The binder covers a surface of a PTS sugar transporter subunit IIA from Desulfovibrionales, where a helical face lies beside exposed loops and the strands between them. Hydrophobic side chains are interspersed there with charged and polar groups. All structures here are computed, so every effect on binding is a prediction rather than a measurement.

The target sequence is: MNLSEYTHKNQIIEELSARTKNEVLAELIKPLTEKYSFLNQKEVYDVLLTRENLGTTGIGDGVAIPHGKLEHLDQVLLVTARSSSGVDFAALDHKLVHIFFLVLAPEKSAGKHLKILAFISRMLQNQAFRDAYMRARDRDELWNLINKT

The starting design, a 66-residue minibinder, is: NEEEDEEFLFKLYKKRLKKRFKKSGKGSKEAIKFFEKSKNFFVDLLKDVDPDIAEKREKQFDVLYQ

Here is the predicted structure of the unmutated complex.
Amino acid sequence: MNLSEYTHKNQIIEELSARTKNEVLAELIKPLTEKYSFLNQKEVYDVLLTRENLGTTGIGDGVAIPHGKLEHLDQVLLVTARSSSGVDFAALDHKLVHIFFLVLAPEKSAGKHLKILAFISRMLQNQAFRDAYMRARDRDELWNLINKT
Amino acid sequence: NEEEDEEFLFKLYKKRLKKRFKKSGKGSKEAIKFFEKSKNFFVDLLKDVDPDIAEKREKQFDVLYQ
């Protein structure tokens, strides 16, 4: 699987401004609404928040995978973002979250949604990957790191 | 394949649940809340793929808490 099929360099936020869970969800959407005119910020935010309220996507070890489904998508879209200081994302292990992968999937994804979440989860289980992600100096280094996995 | 990916994610959540049980004690409010949130997240993900698999895994999560 190649994550570059679902994202672009401009969908990498090398340092989040957000300080809260709700702010992170809103900030993660911005690269997508800037690129895709059919996406509406409030609609996407409400989808992500509704999903997050079912149970946190902060899965532990400093990572979160916010995700949701949209009717108007015909492919999966990815955003990744970093917070050097960390955000209280109500993660399952009660740790701050530093690495975010946003996944927006079509309503009917024929298992693609599951496949991508599993791939990202396997990648983020690797401590060497998480350390390299946090050491990356800029967007280009993050892009190269994501494309090598 | 979807079967391998589903099984991987189930094992991941099972492992994280077991870590929480060791840290907090199985009957604590923290462990119960963590268990319910983990189960709900994973089951909701599976409902998108196959409701029968989601129901099966939900029952398997319930057995883990016992």

Initially, the binder's first helix lies against target Ala118, Ser121, Arg122 and Gln125 and reaches the loops at Ile59 and Leu92. Its second helix meets target Arg51, Thr57, His67, Lys69, Leu92, Leu114 and Leu117. Each variant mutates the running best, which begins as this design. Mutated positions always belong to the binder.

## Variant 1: positions 13, 16 and 33

Leucine in place of Tyr13, lysine in place of Arg16 and glutamate in place of Lys33 together bring improved predicted binding. Tyr13 rests on target Ile59, whereas the leucine only grazes target Leu92. Lys16 preserves the arginine's packing and backbone hydrogen bond with target Ile59 and its salt bridge to Asp61. Position 33 has no lasting contact in either form. These contacts do not explain the gain, and all three mutations are carried forward.

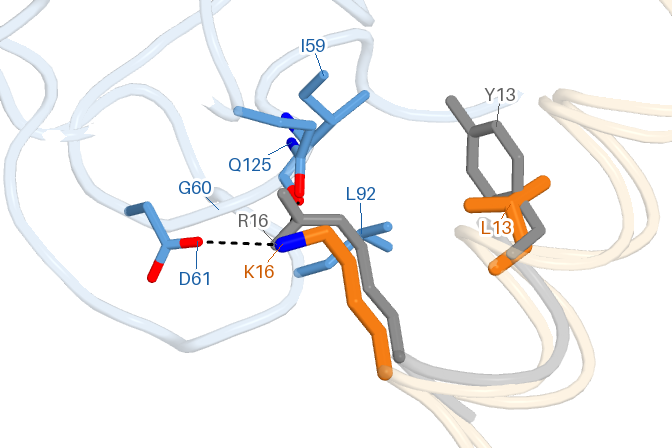
Lysine in place of Arg16 and leucine in place of Tyr13 near target Ile59, Asp61 and Leu92, with old side chains gray, new ones orange and target residues blue. These views use one predicted model apiece and draw its polar contacts as dashes; the description keeps to bonds found in a majority of the models.

## Variant 2: position 44

Glutamate in place of Asp44 is predicted to help binding. The aspartate hardly reaches target Leu54, but glutamate packs against it, probably because of its extra methylene. Binder Phe41 also gains contact with target Ile65 and a backbone hydrogen bond with Arg51. Glu44 is retained.

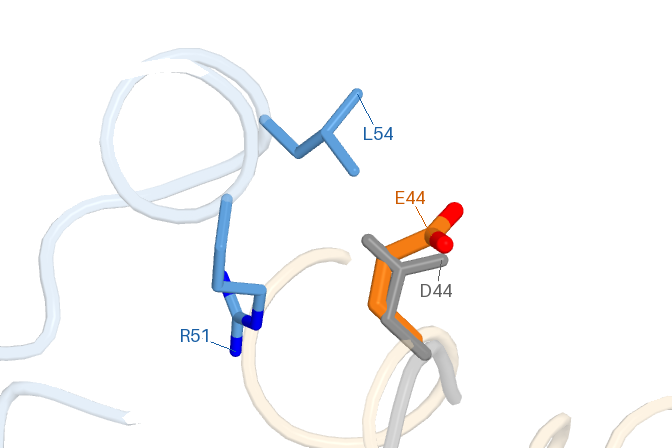
Glutamate in place of Asp44, beside target Arg51 and Leu54.

## Variant 3: position 38

The computed outcome of alanine in place of Ser38 is a gain in binding. A marginal contact with target Leu92 becomes proper packing, suggesting that a methyl group suits this hydrophobic neighbor better than a hydroxyl does. Ala38 joins the running best.

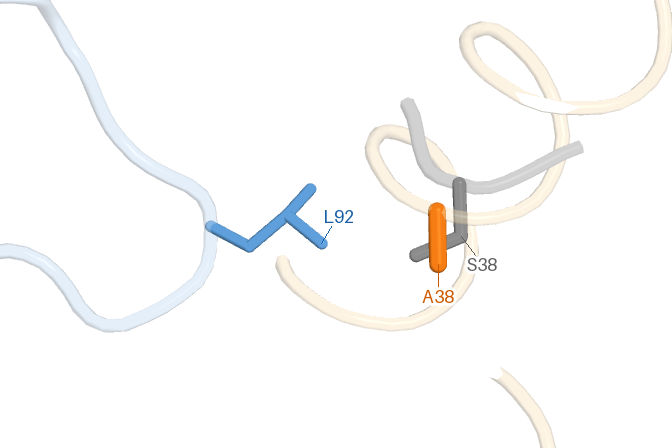
Alanine in place of Ser38, beside target Leu92.

## Variant 4: position 4

Modeling places phenylalanine in place of Glu4 below the running best. The glutamate brushes target Arg122, while the ring finds no stable partner. Losing a negative charge near that arginine may be the cost, and Glu4 stays.

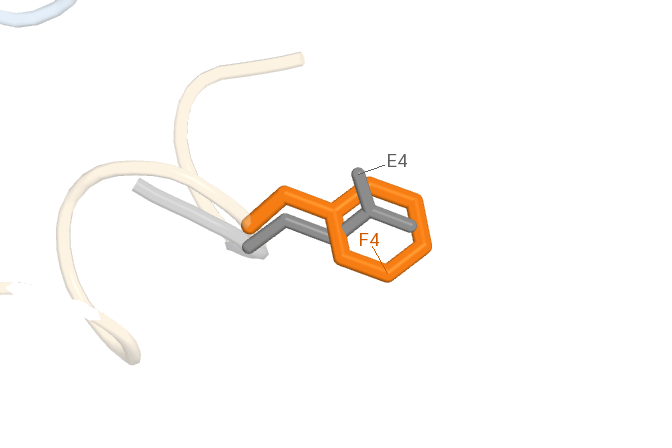
Phenylalanine in place of Glu4, with no target residue near enough to draw.

## Variant 5: position 37

With leucine in place of Lys37, the variant is predicted to perform far worse than the running best. Lysine lies against target Thr56 and Leu92, bridging two loops, whereas leucine meets Gly55 and Thr56 and loses Leu92. Lysine's reach and polar tip may both matter, and it is kept.

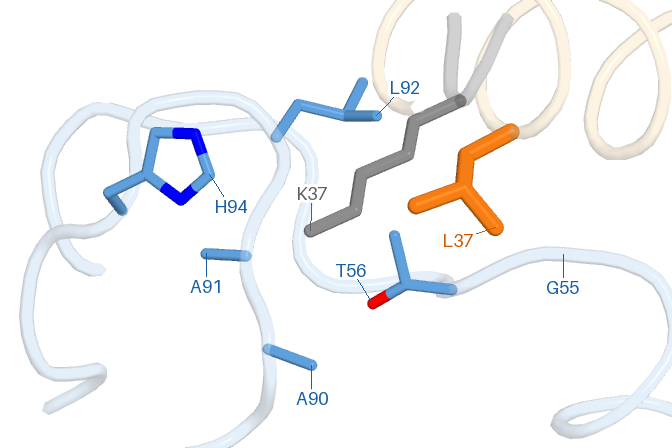
Leucine in place of Lys37, among target Gly55, Thr56, Ala90 and Leu92.

## Variant 6: positions 8, 12 and 45

Tryptophan in place of Phe8, serine in place of Leu12 and isoleucine in place of Leu45 give much poorer predicted binding. Trp8 adds target Gln125 to its contacts with Ser121 and Arg122, but the short Ser12 nearly loses Gln125. Ile45 keeps target Leu117 and exchanges Leu114 for His67. Binder Asp5 and Leu9 also lose packing on the target helix, so the fit there may be disturbed. No single cause is isolated, and the set is discarded.

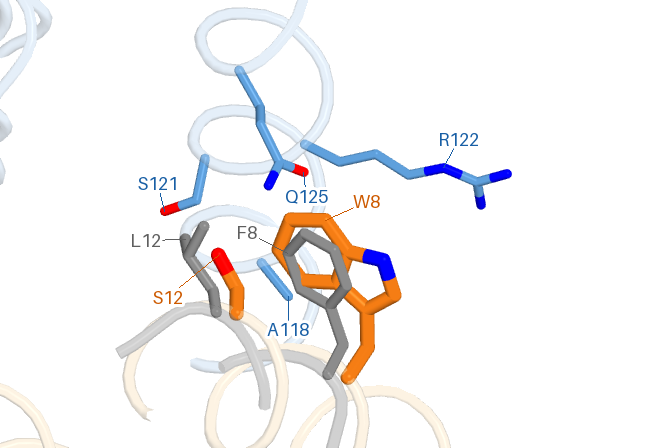
Tryptophan in place of Phe8 and serine in place of Leu12, facing target Ser121, Arg122 and Gln125.

## Variant 7: position 12

Methionine in place of Leu12 helps binding in the model. Leucine packs against target Gln125 alone, while methionine also reaches Ser121. Its longer, flexible chain probably follows the helix surface more closely. Met12 is carried forward.

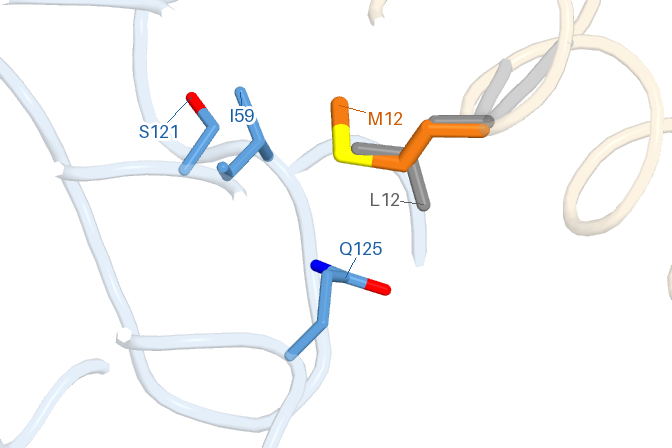
Methionine in place of Leu12, near target Ile59, Ser121 and Gln125.

## Variant 8: positions 41, 44 and 45

The expected outcome of tryptophan in place of Phe41, alanine in place of Glu44 and methionine in place of Leu45 is a loss of binding. The larger ring keeps target Thr57 and Ile59, trades Ile65 for His67 and shows a backbone hydrogen bond with Arg51. Ala44 and Met45 keep their predecessors' partners. Binder Lys37, however, loses a hydrogen bond to the backbone of target Ala90, which may contribute. None of the mutations is kept.

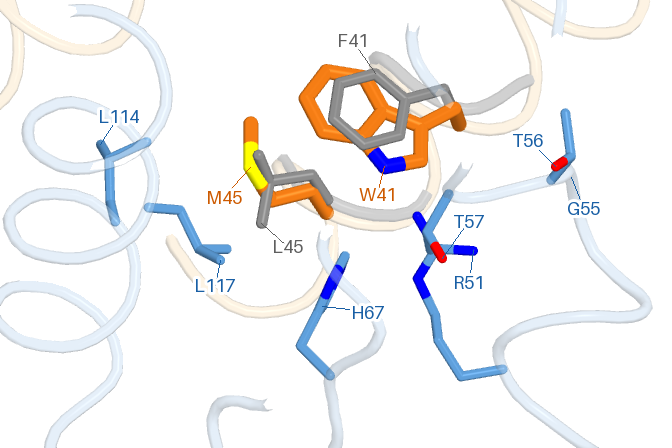
Tryptophan in place of Phe41 and methionine in place of Leu45, near target Thr57, His67, Leu114 and Leu117.

## Variant 9: position 30

Lysine in place of Glu30 is predicted to be about level with the running best. Unlike the glutamate, it lies against target His94, as binder Glu33 now does too. This added contact apparently contributes little, and the running best is unchanged.

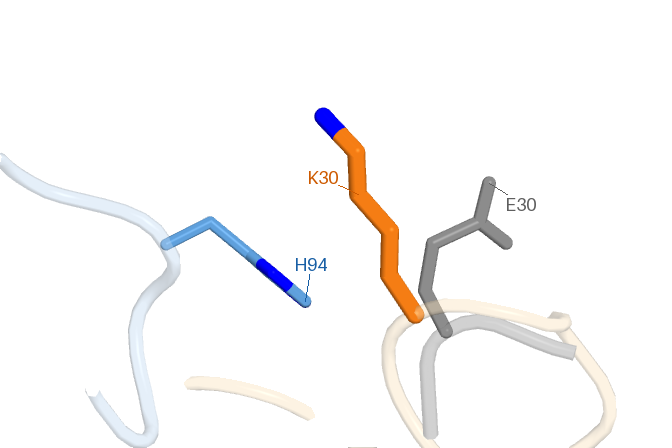
Lysine in place of Glu30, beside target His94.

## Variant 10: positions 8 and 20

With asparagine in place of Phe8 and glutamate in place of Arg20, the modeled variant performs worse than the running best. The ring's packing on target Ser121 and Arg122 shrinks to a glancing contact with Arg122, and binder Asp5 loses its salt bridge there. Glu20 gives up a slight contact with target Asp93, whose like charge may repel it. Either mutation could be responsible, and both are dropped.

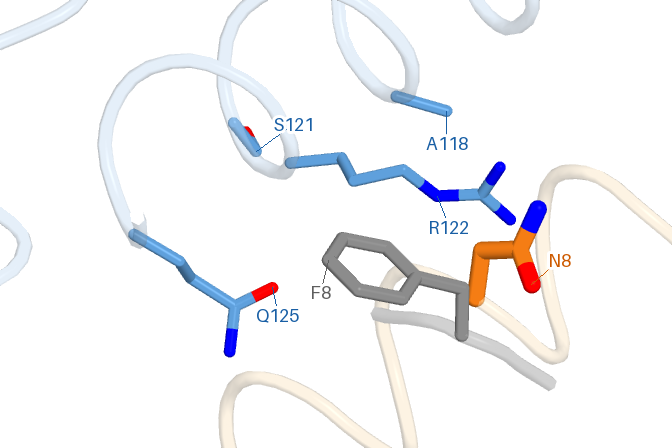
Asparagine in place of Phe8, facing target Ser121 and Arg122.

## Variant 11: position 13

Aspartate in place of Leu13 gives far poorer predicted binding. Although the leucine only skims target Leu92, the variant has no reliably modeled binding position. A charge in this hydrophobic setting may be costly, or aspartate may destabilize the binder's helix. Leu13 remains.

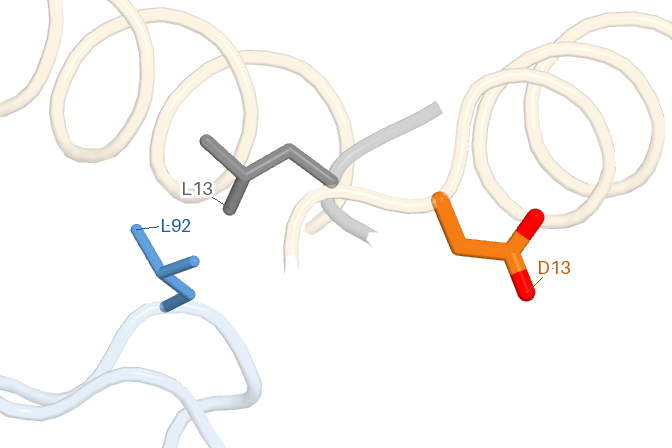
Aspartate in place of Leu13 near target Leu92, with the variant overlaid on the earlier design's pose.

## Variant 12: positions 9, 41 and 48

Glycine in place of Leu9, threonine in place of Phe41 and methionine in place of Asp48 are predicted to hurt binding severely. The original residues rest, respectively, on target Ala118, on Thr57, Ile59 and Ile65, and on Lys69. The variant cannot be placed on the target with confidence. Removing large hydrophobic side chains from both helices is a plausible cause, though the effects cannot be separated. The set is rejected.

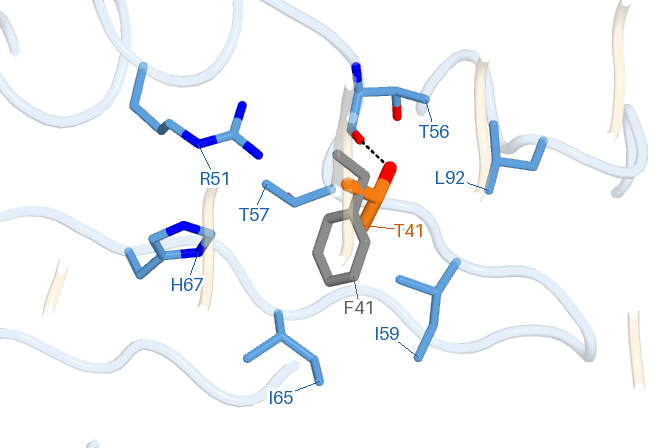
Threonine in place of Phe41, with target Thr57, Ile59, Ile65 and His67.

## Variant 13: position 45

The computed outcome of alanine in place of Leu45 is no real change in binding. Packing against target Leu114 and Leu117 becomes marginal, while binder Met12 and Lys16 gain contacts with target Ile59. Either bulk at position 45 is dispensable or these adjustments compensate. Leu45 stays.

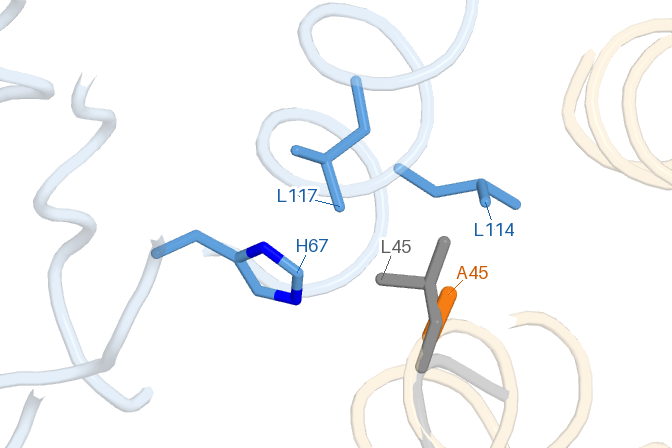
Alanine in place of Leu45, near target His67, Leu114 and Leu117.

## Variant 14: position 37

The prediction puts phenylalanine in place of Lys37 far below the running best. The ring keeps target Thr56 and Leu92 and adds Thr57 and Ile59, but cannot make lysine's hydrogen bond to the Ala90 backbone. Binder Ala38 and Phe41 also lose contacts. Together with the leucine result, this suggests that hydrophobic packing cannot replace a slender chain with a polar tip. Lys37 is retained.

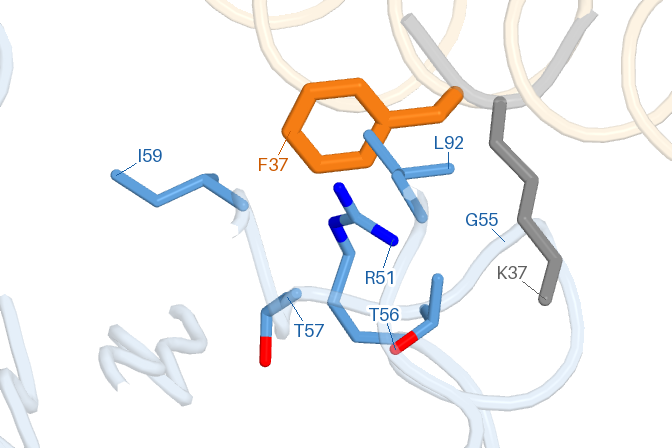
Phenylalanine in place of Lys37 among target Thr56, Thr57, Ile59 and Leu92, with the old binder overlaid on the new pose.

## Variant 15: positions 12 and 44

With leucine in place of Met12 and glutamine in place of Glu44, the variant is expected to perform worse than the running best. Leu12 loses target Ser121, reversing the earlier gain. Gln44 packs against target Arg51 as well as Leu54 but lacks a charge to complement the arginine. Binder Lys37 also loses its bond to target Ala90. Variant 7 makes position 12 a likely contributor, and neither mutation is adopted.

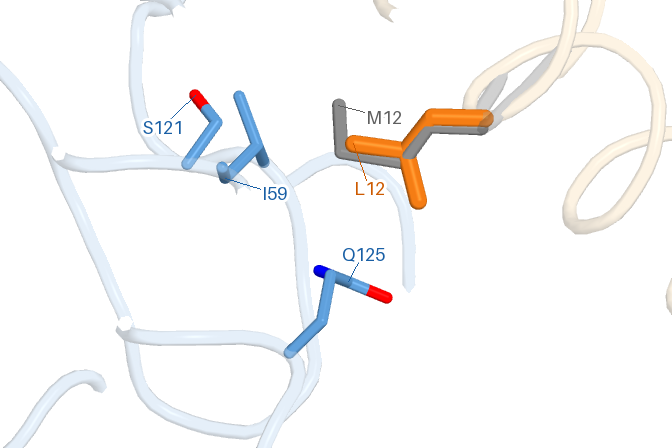
Leucine in place of Met12, near target Ser121 and Gln125.

## Variant 16: positions 30 and 34

Lysine in place of Glu30 and serine in place of Phe34 yield improved predicted binding. Phe34 packs against target Leu92 and Asp93, whereas serine hydrogen-bonds to the Leu92 backbone and to His94. Lys30 adds packing and a backbone hydrogen bond with target His94. Elsewhere, binder Lys16 gains contacts with target Ile59, Leu92 and Gln125, while binder Ala38 leaves Leu92. Since Lys30 alone made little difference, the gain probably comes from serine satisfying the loop's polar groups, perhaps in concert with the lysine. Both are carried forward.

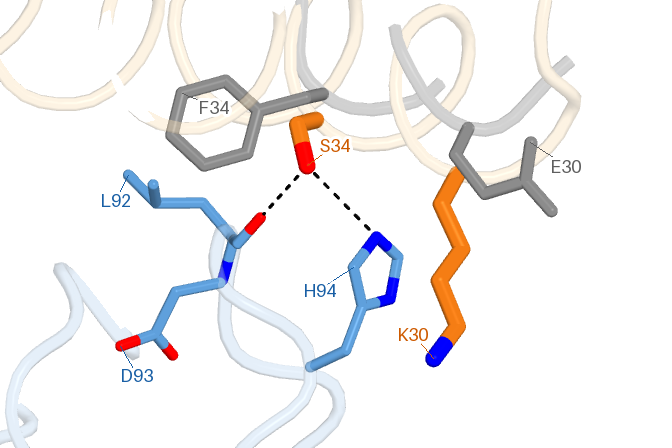
Serine in place of Phe34 and lysine in place of Glu30, along target Leu92, Asp93 and His94.

## Variant 17: positions 2 and 48

Aspartate in place of Glu2 and proline in place of Asp48 neither help nor hurt predicted binding appreciably. Asp2 keeps target Leu114 but loses Gly111. Pro48 gives up the salt bridge to target Lys69 and only brushes that residue and Ala110. The lost contacts may matter little, or be offset by new ones from binder Glu4 and Leu46. The running best stands.

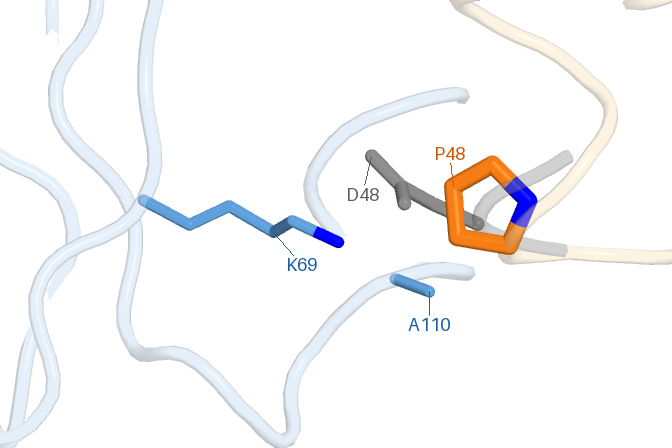
Proline in place of Asp48, near target Lys69 and Ala110.

## Variant 18: positions 20, 24 and 42

The modeled outcome of glutamine in place of Arg20, tyrosine in place of Ser24 and leucine in place of Phe42 is a gain in binding. Gln20 packs against target Asp93, where arginine hydrogen-bonds to the backbone. Tyr24 reaches target His94, with which serine has no stable contact. Position 42 stays off the interface. Fuller coverage of the loop may explain the gain, but credit belongs to the set, which is retained.

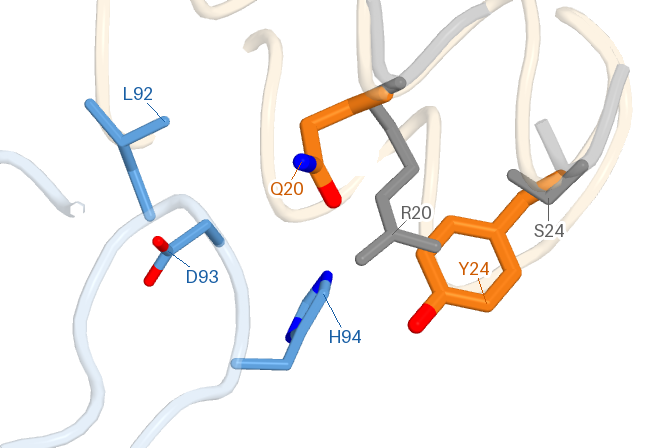
Glutamine in place of Arg20 and tyrosine in place of Ser24, beside target Asp93 and His94.

## Variant 19: positions 9, 16 and 20

Methionine in place of Leu9, asparagine in place of Lys16 and histidine in place of Gln20 fall below the running best in predicted binding. Met9 adds contact with target Ser121, and His20 with target His94. The short, neutral Asn16 hydrogen-bonds to the backbone of target Ile59 but loses lysine's packing, its salt bridge to Asp61 and its hydrogen bond to Gln125. Binder Lys19 takes over the salt bridge, perhaps without fully compensating. The mutations are not kept.

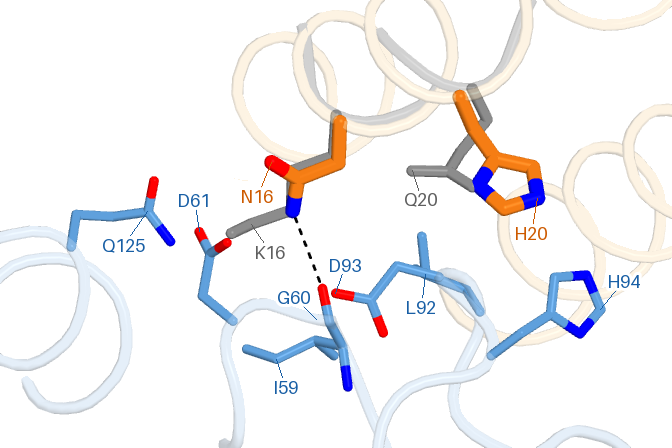
Asparagine in place of Lys16 and histidine in place of Gln20, near target Ile59, Asp61, Asp93, His94 and Gln125.

## What the target favors

Variant 18 is the best design overall, with a confidently modeled interface and far better predicted binding than the start.

Its sequence is: NEEEDEEFLFKMLKKKLKKQFKKYGKGSKKAIESFEKAKNFLVELLKDVDPDIAEKREKQFDVLYQ

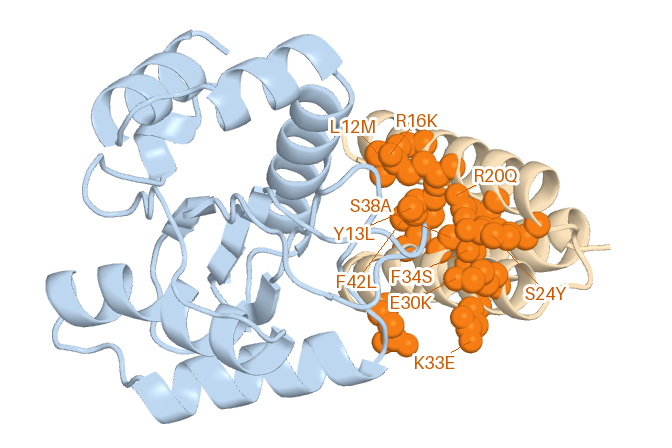
The final complex, with the target pale blue, the binder pale orange and side chains that differ from the start as orange spheres.

Along the target helix from Leu114 to Gln125, the predictions favor hydrophobic coverage, particularly methionine at binder position 12. Binder Phe8 and Leu9 pack nearby, and Asp5 pairs with target Arg122. Binder Phe41 covers target Thr57, Ile59 and His67, while glutamate at position 44 reaches target Leu54 better than aspartate does. The evidence for positions 8, 9 and 41 comes only from combined mutations.

At the target loops, the predictions favor polar groups with suitable reach: binder Lys37 toward the Ala90 backbone, Lys16 toward Asp61, and the small Ser34 toward the Leu92 backbone and His94. Binder Gln20, Tyr24 and Lys30 extend this coverage, though each was adopted only in combination. Alanine at position 38 is favored over serine, although its contact with target Leu92 does not persist.

The predictions argue against leucine or phenylalanine at position 37, aspartate at 13 and phenylalanine at 4, and less directly against short side chains at 8, 9, 12, 16 and 41. Position 45 tolerates alanine, and positions 2 and 48 also appear permissive.